# Fitting an antibody Fv to the side of a four-helix bundle

The site on this four-helix bundle protein from the Patescibacteria group posed a problem of mixed chemistry. A binder had to cover a patch of isoleucine, methionine and alanine while accommodating the charged side chains around it, which are costly to pull out of water.

Target: MQSFKELIVWQRAMELVREVYKASAKLPNTEMYGLTNQMRRCAVSIPSNIAEGRKRGTQRDFTQFLRIADGSAAELETQILLACDLYQVKEFERSKELLSEVQKMLGAIIRTFSLQAASYKLPARKKQHA

Starting Fv: VH: QVQLQESGPGLVKPSETLSLTCTVSGFSGSYVKYHWVRQAPGKGLEWLGVIDHKGNTNYNTPFTSRLTISVDTSKNQFSLKLSSVTAADTAVYYCARSRFNAMKHWGQGTLVTVSS VL: EIVLTQSPDFQSVTPKEKVTITCRASQSFEIDLHWYQQKPDQSPKLLIKHALILVSGIPSRFSGSGSGTDFTLTINSLEAEDAATYYCQQSDNGLYTFGQGTKLEIK

In silico complex, binder last:
Amino acid sequence: MQSFKELIVWQRAMELVREVYKASAKLPNTEMYGLTNQMRRCAVSIPSNIAEGRKRGTQRDFTQFLRIADGSAAELETQILLACDLYQVKEFERSKELLSEVQKMLGAIIRTFSLQAASYKLPARKKQHA
Amino acid sequence: QVQLQESGPGLVKPSETLSLTCTVSGFSGSYVKYHWVRQAPGKGLEWLGVIDHKGNTNYNTPFTSRLTISVDTSKNQFSLKLSSVTAADTAVYYCARSRFNAMKHWGQGTLVTVSS
Amino acid sequence: EIVLTQSPDFQSVTPKEKVTITCRASQSFEIDLHWYQQKPDQSPKLLIKHALILVSGIPSRFSGSGSGTDFTLTINSLEAEDAATYYCQQSDNGLYTFGQGTKLEIK
């Protein structure tokens, strides 16, 4: 079983966290415990849930944690848009790029595993013998 | 700018060891790896093996008994040795650098001919 | 031991057509698949990374899709300069594999 550290989506999510920390440092100090704190927590949640899902040992659990990570990605997207709107900052362009990449990867993996699970049926015992 | 350049003899006799060196513009840390890939005339790409800057290697299964890849970070080089060569080892040999497993940077390639 | 099988092996196409090349893996993996273009006497050139992501500097007519076992490279409006051989490449468990190649020829 491949370690979560070898997953490309986890590696890119880790880079996203680093970029969010750099960019959010440019927000006003009045946001230190507000928007800045929330953005950083959401960013960290993305690779954290990917890692936890991988450690759970079933594809069903992995997919569910990927959905949680995808939810955190949408929350972070909203917070970045708010930061840019409220403060007209441009420091989030790299973060937006990486977030879009991570969201595309999560969406593709989740879709593939959801289709595999939906096509998996308990076979009728009489049909298995045909 | 990332640059890679292969060097070494273009002619090797059967049963001898093919030895090539790739000079790189520098080694970097996370998720960067260095590869040897070859292409026989008229054929497709064949991955041979990989090394990181710490010297950890993985080799393509058919080559595990004949292939050695090494790194010399003080010279900005990594190297290939392929022992007991035959005419089947005649190919263009590329070195390449990957980040996140995608090989964005390649050398120009060097033709090595195995012939008596 | 992942084997990558490309389809078709060869295709002759007219400029401005949409071209689709497929890559099938013998075992499922997430999205660690990459597409390369190679012209005669040149090194391979990375086009698409991680199945989906267009590499900076590559024309937007190139796109990639898929995950698991089935991956696709698409060229939306083929140009004459796109005549080349195309390879998919994966990594899994520290091993790397190329598909056998797809040669595109322009009429």
């Amino acid at each position: 079983m491949q370690s979560f550290k070898e997953l490309i989506v986890w590696q890119r999510a880790m880079e996203l966290v680093r970029e969010v920390y750099k960019a959010s440092a440019k927000l006003p100090n009045t946001e230190m415990y507000g928007l800045t704190n929330q953005m950083r927590r959401c960013a960290v949640s993305i690779p954290s849930n990917i890692a936890e899902g991988r450690k759970r040992g079933t594809q069903r659990d992995f997919t569910q944690f990927l959905r949680i990570a995808d939810g955190s990605a949408a929350e972070l997207e909203t917070q970045i848009l708010l930061a840019c709107d409220l403060y007209q900052v441009k420091e989030f362009e790299r973060s937006k790029e990486l977030l879009s990449e991570v969201q595309k990867m999560l969406g593709a993996i989740i879709r593939t595993f959801s289709l595999q699970a939906a096509s998996y049926k308990l076979p009728a015992r009489k049909k298995q013998h045909a | 700018q990332v640059q890679l350049q292969e060097s070494g003899p273009g002619l090797v006799k059967p049963s001898e060891t093919l030895s090539l060196t790739c000079t790189v513009s520098g080694f970097s840390g996370s998720y960067v790896k260095y590869h040897w890939v070859r292409q026989a005339p008229g054929k497709g790409l064949e991955w041979l093996g990989v090394i990181d800057h710490k010297g950890n290697t993985n080799y393509n299964t058919p080559f595990t008994s004949r292939l050695t890849i090494s790194v010399d970070t003080s010279k900005n080089q990594f190297s290939l040795k392929l022992s007991s060569v035959t005419a089947a080892d005649t190919a263009v040999y590329y070195c390449a650098r990957s980040r996140f497993n995608a090989m964005k940077h390649w050398g120009q390639g060097t033709l090595v001919t195995v012939s008596s | 031991e992942i084997v990558l099988t490309q389809s078709p092996d060869f295709q002759s196409v007219t400029p401005k057509e949409k071209v689709t090349i497929t890559c099938r893996a013998s075992q499922s993996f997430e999205i660690d698949l990459h597409w390369y273009q190679q012209k005669p006497d040149q090194s391979p050139k990375l086009l698409i990374k991680h199945a989906l992501i267009l590499v900076s500097g590559i024309p937007s007519r190139f796109s990639g899709s898929g995950s698991g076992t089935d991956f696709t490279l698409t060229i939306n409006s083929l140009e004459a300069e796109d005549a080349a051989t195309y390879y998919c490449q994966q990594s899994d468990n520290g091993l790397y594999t190329f598909g056998q190649g797809t040669k595109l020829e322009i009429k």

Every structure and effect described here came from computed, scored models, and none was measured. Binder residues are marked VH or VL and numbered sequentially along each chain. Each candidate was built from, and compared with, the best design so far, called the reference.

## VL Asp32Glu

VL Asp32, in CDR-L1, lay against target Ile8. Lengthening it by a methylene left predicted affinity about the same, and the swap was not kept. The glutamate still met Ile8, as VH Asn101 now did, while VL Glu30 lost its salt bridge to target Arg54.

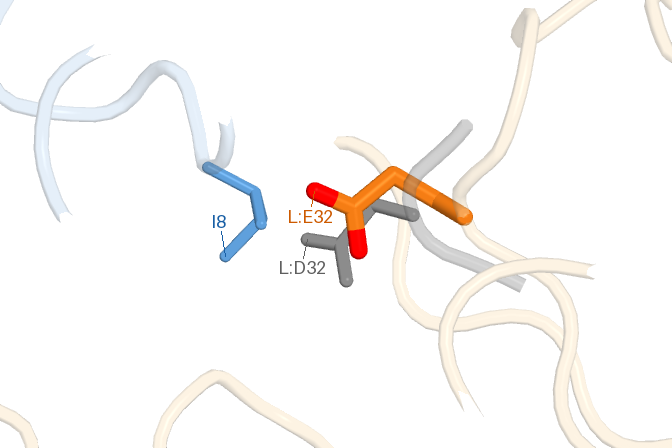
VL Asp32Glu beside target Ile8, with the old side chain gray, the new one orange and the target blue. Each close-up shows one of several predicted models, with close polar atoms joined by dashes; the text counts only contacts that most of the models share.

## VL Leu52Phe

VL Leu52, in CDR-L2, rested on target Lys104. With phenylalanine there, the candidate ranked worse. The ring could not be placed reliably, so crowding against the helix was only a guess.

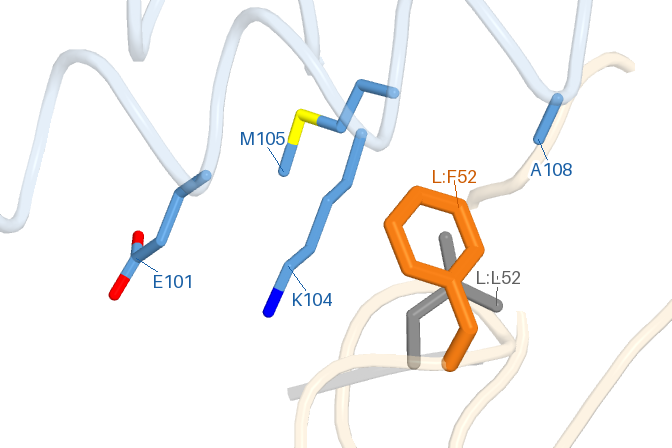
VL Leu52Phe with target Glu101, Lys104, Met105 and Ala108.

## VH Tyr31Asn

VH Tyr31, in CDR-H1, leaned on target Gln11. Predicted binding was far weaker with asparagine. The modelled arrangement was too uncertain to show whether the lost ring or the new amide was responsible.

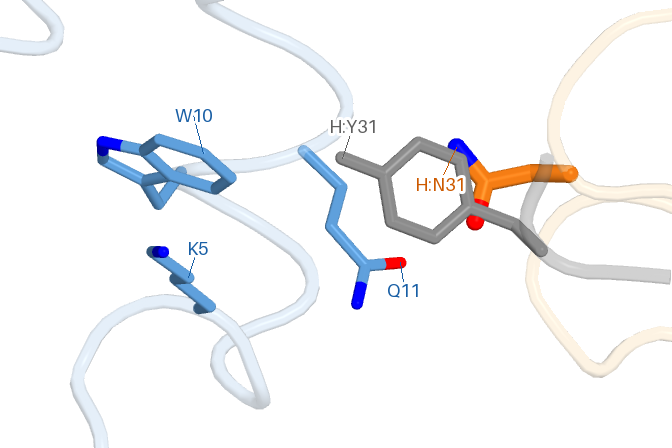
VH Tyr31Asn with target Lys5, Trp10 and Gln11.

## VH Phe100Leu

VH Phe100, in CDR-H3, covered target Gln11 and Arg12. On swapping it for leucine, predicted affinity fell sharply. No dependable geometry emerged, but a flat ring may cover these long side chains better than a branched aliphatic group.

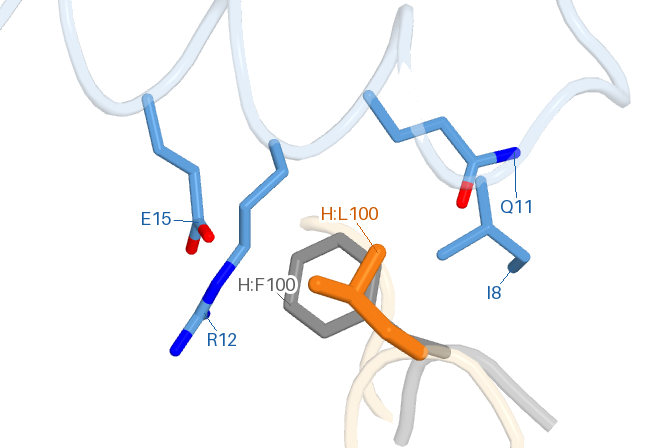
VH Phe100Leu with target Ile8, Gln11, Arg12 and Glu15.

## VH Phe100Asp

The same ring over target Gln11 and Arg12 was next replaced by aspartate. This candidate ranked far worse, and its contacts were uncertain. Any attraction to Arg12 apparently could not make up for the lost nonpolar surface.

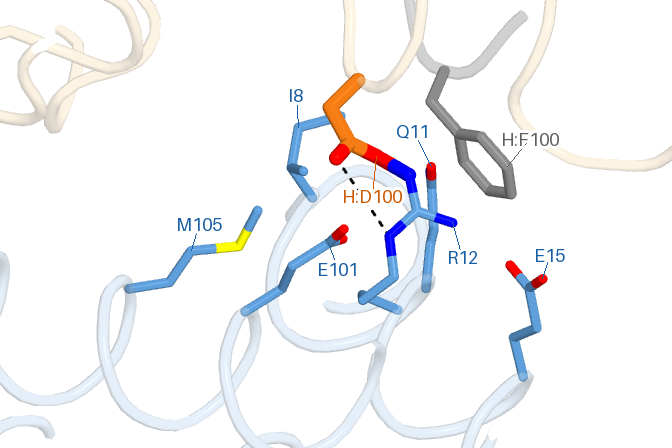
VH Phe100Asp with target residues including Ile8, Gln11, Arg12 and Glu15.

## VL Ile31Val

VL Ile31, in CDR-L1, sat on the hydrophobic patch of target Ile8, Met105 and Ile109. Trimming it to valine made the modelled interaction much stronger, and this became the reference. Valine kept Met105 and Ile109 but released Ile8, and VL Leu52 now reached target Ala108. The smaller side chain probably let VL settle more closely against the helix.

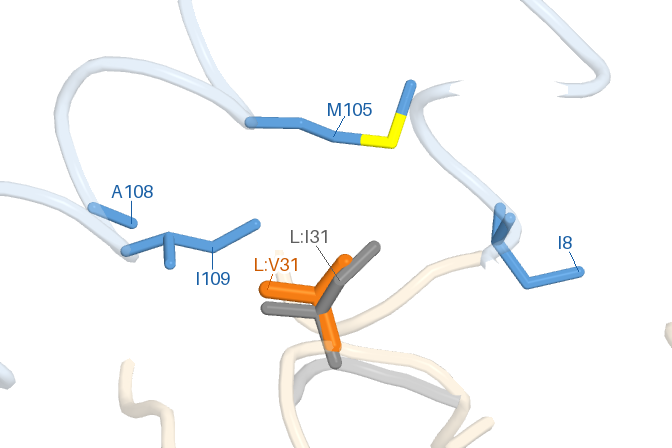
VL Ile31Val with target Ile8, Met105, Ala108 and Ile109.

## VL Leu52Val

VL Leu52 now touched target Lys104, Met105 and Ala108. Predicted affinity rose with valine, and the swap was carried forward. Only Lys104 and Met105 remained in contact, suggesting that a compact fit mattered more here than reach.

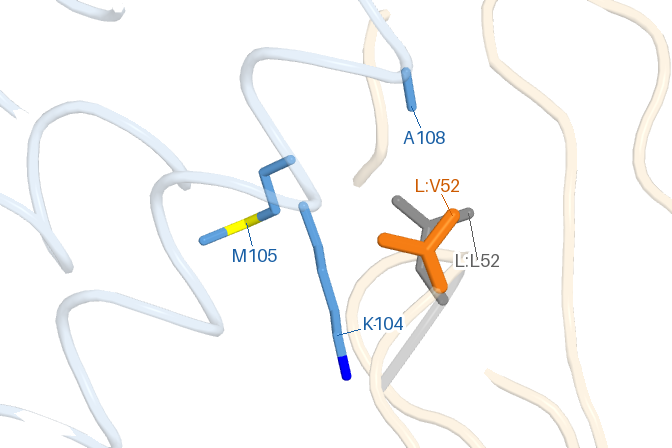
VL Leu52Val with target Lys104, Met105 and Ala108.

## VH His53Ser

VH His53, in CDR-H2, had no consistent contact with the target. Serine ranked about level and was not adopted. It found no partner either, as expected for a position outside the interface.

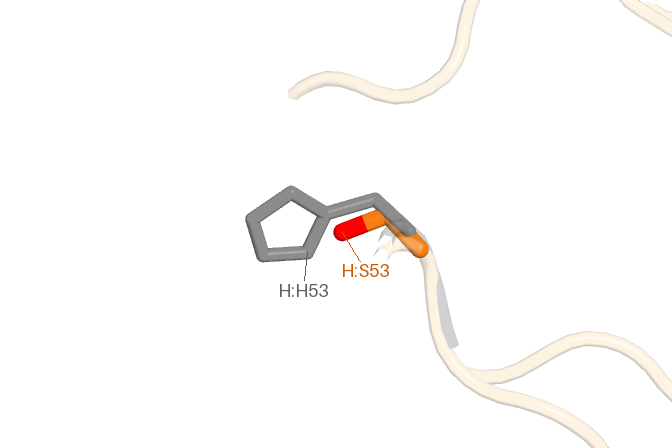
VH His53Ser, with no target residue near enough to draw.

## VL Asp32Trp

VL Asp32, still against target Ile8, was swapped for tryptophan. The candidate was inferior by the score. The indole spread over target Ile8, Met105, Ala108 and Ile109, but VL Val31 lost Ile109, VL Val52 lost Met105, and VL Ser67 lost its hydrogen bond to the Ala108 backbone. The bulky ring seemed to gain its contacts by displacing its neighbours.

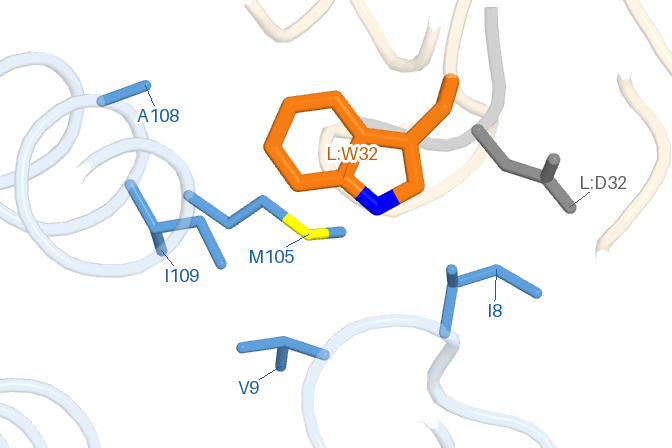
VL Asp32Trp with target Ile8, Val9, Met105, Ala108 and Ile109.

## VH Arg99Tyr

VH Arg99, in CDR-H3, formed a salt bridge with target Glu15 but lay near target Arg12 and Arg94. Tyrosine left predicted binding essentially unchanged, so the reference stood. It only grazed the two arginines, while VH Phe100 picked up target Ile8. Relief of repulsion may have offset the lost salt bridge.

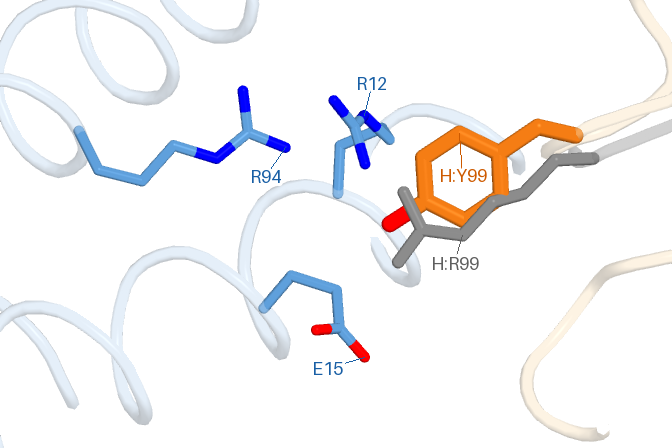
VH Arg99Tyr with target Arg12, Glu15 and Arg94.

## VH Phe100Leu alongside the VL valines

In the current reference, VH Phe100 spanned target Gln11, Arg12 and Glu15. With leucine, the modelled interaction got weaker. Leucine traded Glu15 for target Ile8. VL Val52 lost target Met105, and VL Ser67 came against target Thr112 but lost its bond to the Ala108 backbone. The ring may therefore have helped to position the whole Fv.

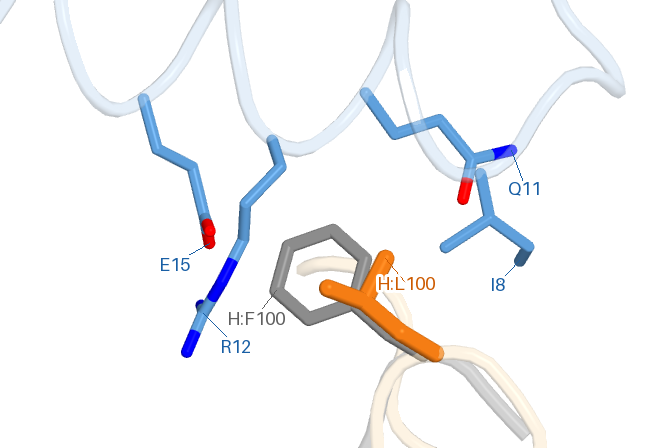
VH Phe100Leu with target Ile8, Gln11, Arg12 and Glu15.

## VL Phe29Leu

VL Phe29, in CDR-L1, made no lasting contact with the target. The leucine candidate ranked better and became the reference. Leucine did not engage the target either, but VL His50 gained a hydrogen bond to target Arg12. An indirect effect through loop packing was plausible, though the contacts did not show how.

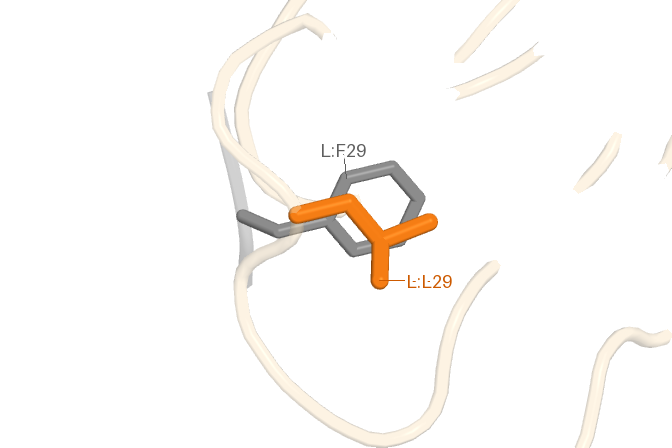
VL Phe29Leu, with no target residue near enough to draw.

## VL Val52Phe

VL Val52 sat against target Lys104 and Met105. Predicted affinity fell steeply with phenylalanine. The ring kept both contacts and added target Ala108, and VH Phe100 gained target Ile8. However, VL Lys49 lost its salt bridge to target Glu101, VL His50 its bond to Arg12, and VL Ile53 its contact with Lys104. The extra bulk probably pushed CDR-L2 out of position.

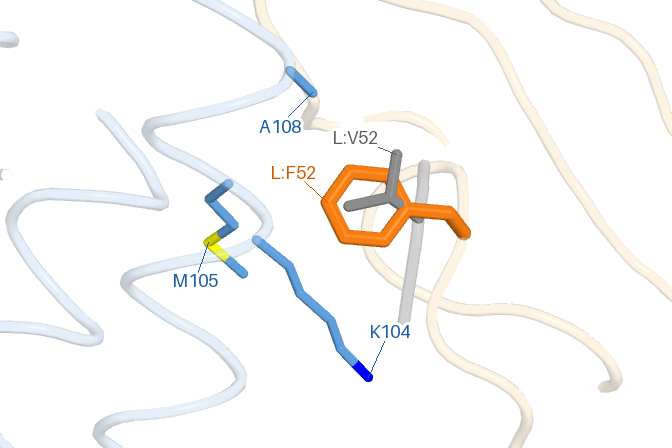
VL Val52Phe with target Lys104, Met105 and Ala108.

## VL Val52Gln

Glutamine then replaced the same valine on target Lys104 and Met105. The result was far inferior by the score. Glutamine lay along Lys104 and hydrogen-bonded to its backbone, and VH Asn101 reached target Ile8, but the Met105 contact and the bond from VL His50 to Arg12 disappeared. A longer, polar side chain seemed ill suited to this tight spot.

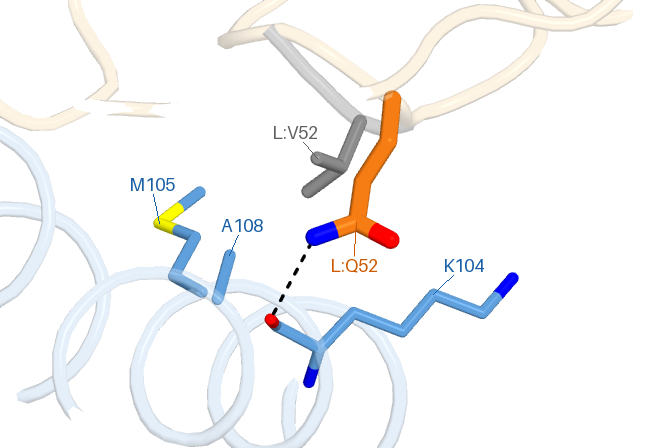
VL Val52Gln with target Lys104, Met105 and Ala108.

## VL Lys49His

VL Lys49, a framework residue, paired with target Glu101 while lying near the like charge of target Arg12. Histidine made predicted binding much weaker. It scarcely reached Glu101, VL His50 lost its hold on Arg12, and target Met105 met VL Ile53 instead of VL Val52. Lysine's length and charge were probably worth more than the repulsion cost.

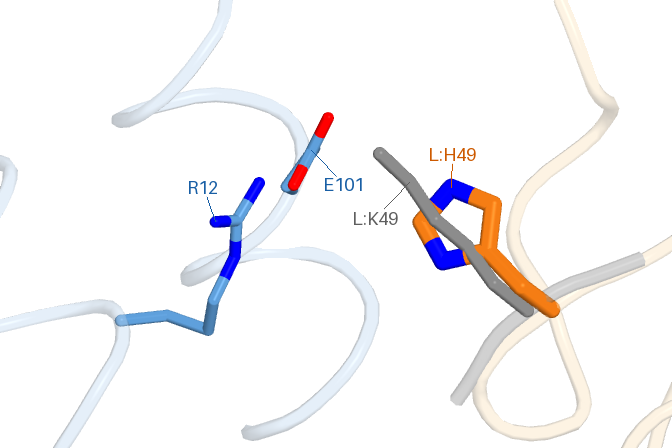
VL Lys49His with target Arg12 and Glu101.

## VL Ile53Arg

VL Ile53, in CDR-L2, lay across target Glu101 and Lys104. The arginine candidate ranked far worse. Its placement was unreliable, leaving the cause open, though another positive charge near target Lys104 and VL Lys49 may have been unfavourable.

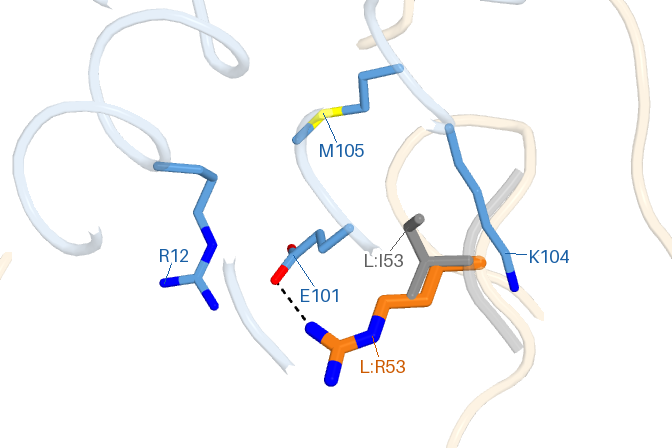
VL Ile53Arg with target Arg12, Glu101, Lys104 and Met105.

## VH Tyr31Ser

VH Tyr31, still on target Gln11, was swapped for serine. Predicted affinity held roughly steady, and tyrosine was retained. Serine made no persistent contact, so the ring appeared dispensable here. The earlier fall with asparagine may have reflected that particular residue or a less tolerant starting design.

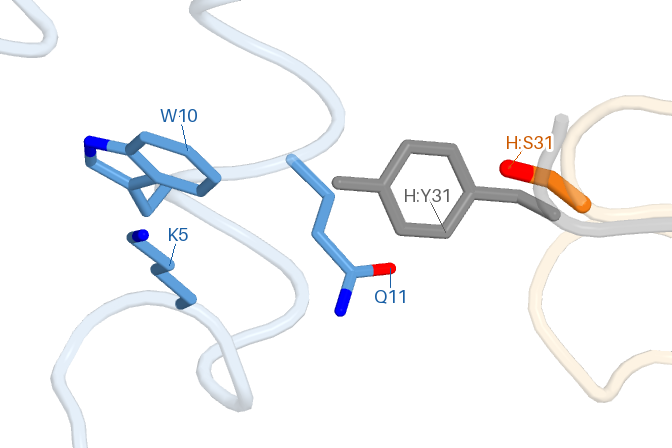
VH Tyr31Ser with target Lys5, Trp10 and Gln11.

## The final design: VL Phe29Leu, Ile31Val and Leu52Val

The best design carried these three VL swaps, each to a smaller hydrophobic residue. It ranked far better than the start, and its interface was predicted with confidence.

Final Fv: VH: QVQLQESGPGLVKPSETLSLTCTVSGFSGSYVKYHWVRQAPGKGLEWLGVIDHKGNTNYNTPFTSRLTISVDTSKNQFSLKLSSVTAADTAVYYCARSRFNAMKHWGQGTLVTVSS VL: EIVLTQSPDFQSVTPKEKVTITCRASQSLEVDLHWYQQKPDQSPKLLIKHAVILVSGIPSRFSGSGSGTDFTLTINSLEAEDAATYYCQQSDNGLYTFGQGTKLEIK

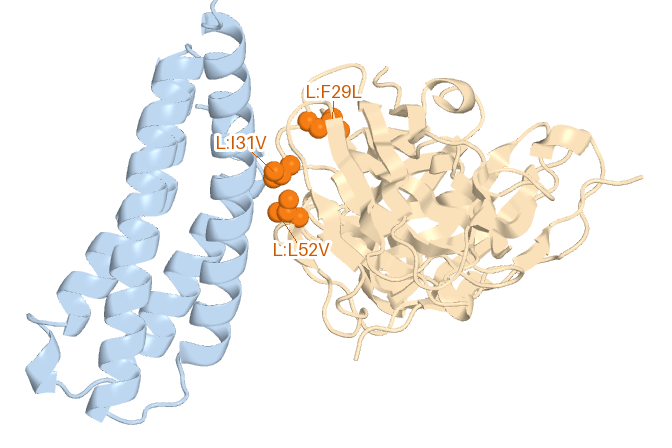
The final complex, with the target pale blue, the binder pale orange and the side chains changed from the start as orange spheres.

## What this target wanted

The predictions favoured compact nonpolar side chains against the helix bearing target Lys104, Met105 and Ile109, namely valine at VL 31 and VL 52, helped indirectly by VL Leu29. Around them, they favoured VL Lys49 paired with target Glu101, the uncharged VL Ile53 beside it, and the aromatic VH Phe100 over target Gln11 and Arg12. Hydrogen bonds from VL His50 to target Arg12 and from VL Ser67 to the Ala108 backbone accompanied the better models, although neither binder residue was swapped.

The predictions disfavoured large rings at VL 32 or VL 52, glutamine at VL 52, arginine at VL 53 and, in the starting design, asparagine at VH 31. New contacts did not raise predicted affinity when they came at the expense of the neighbouring ones.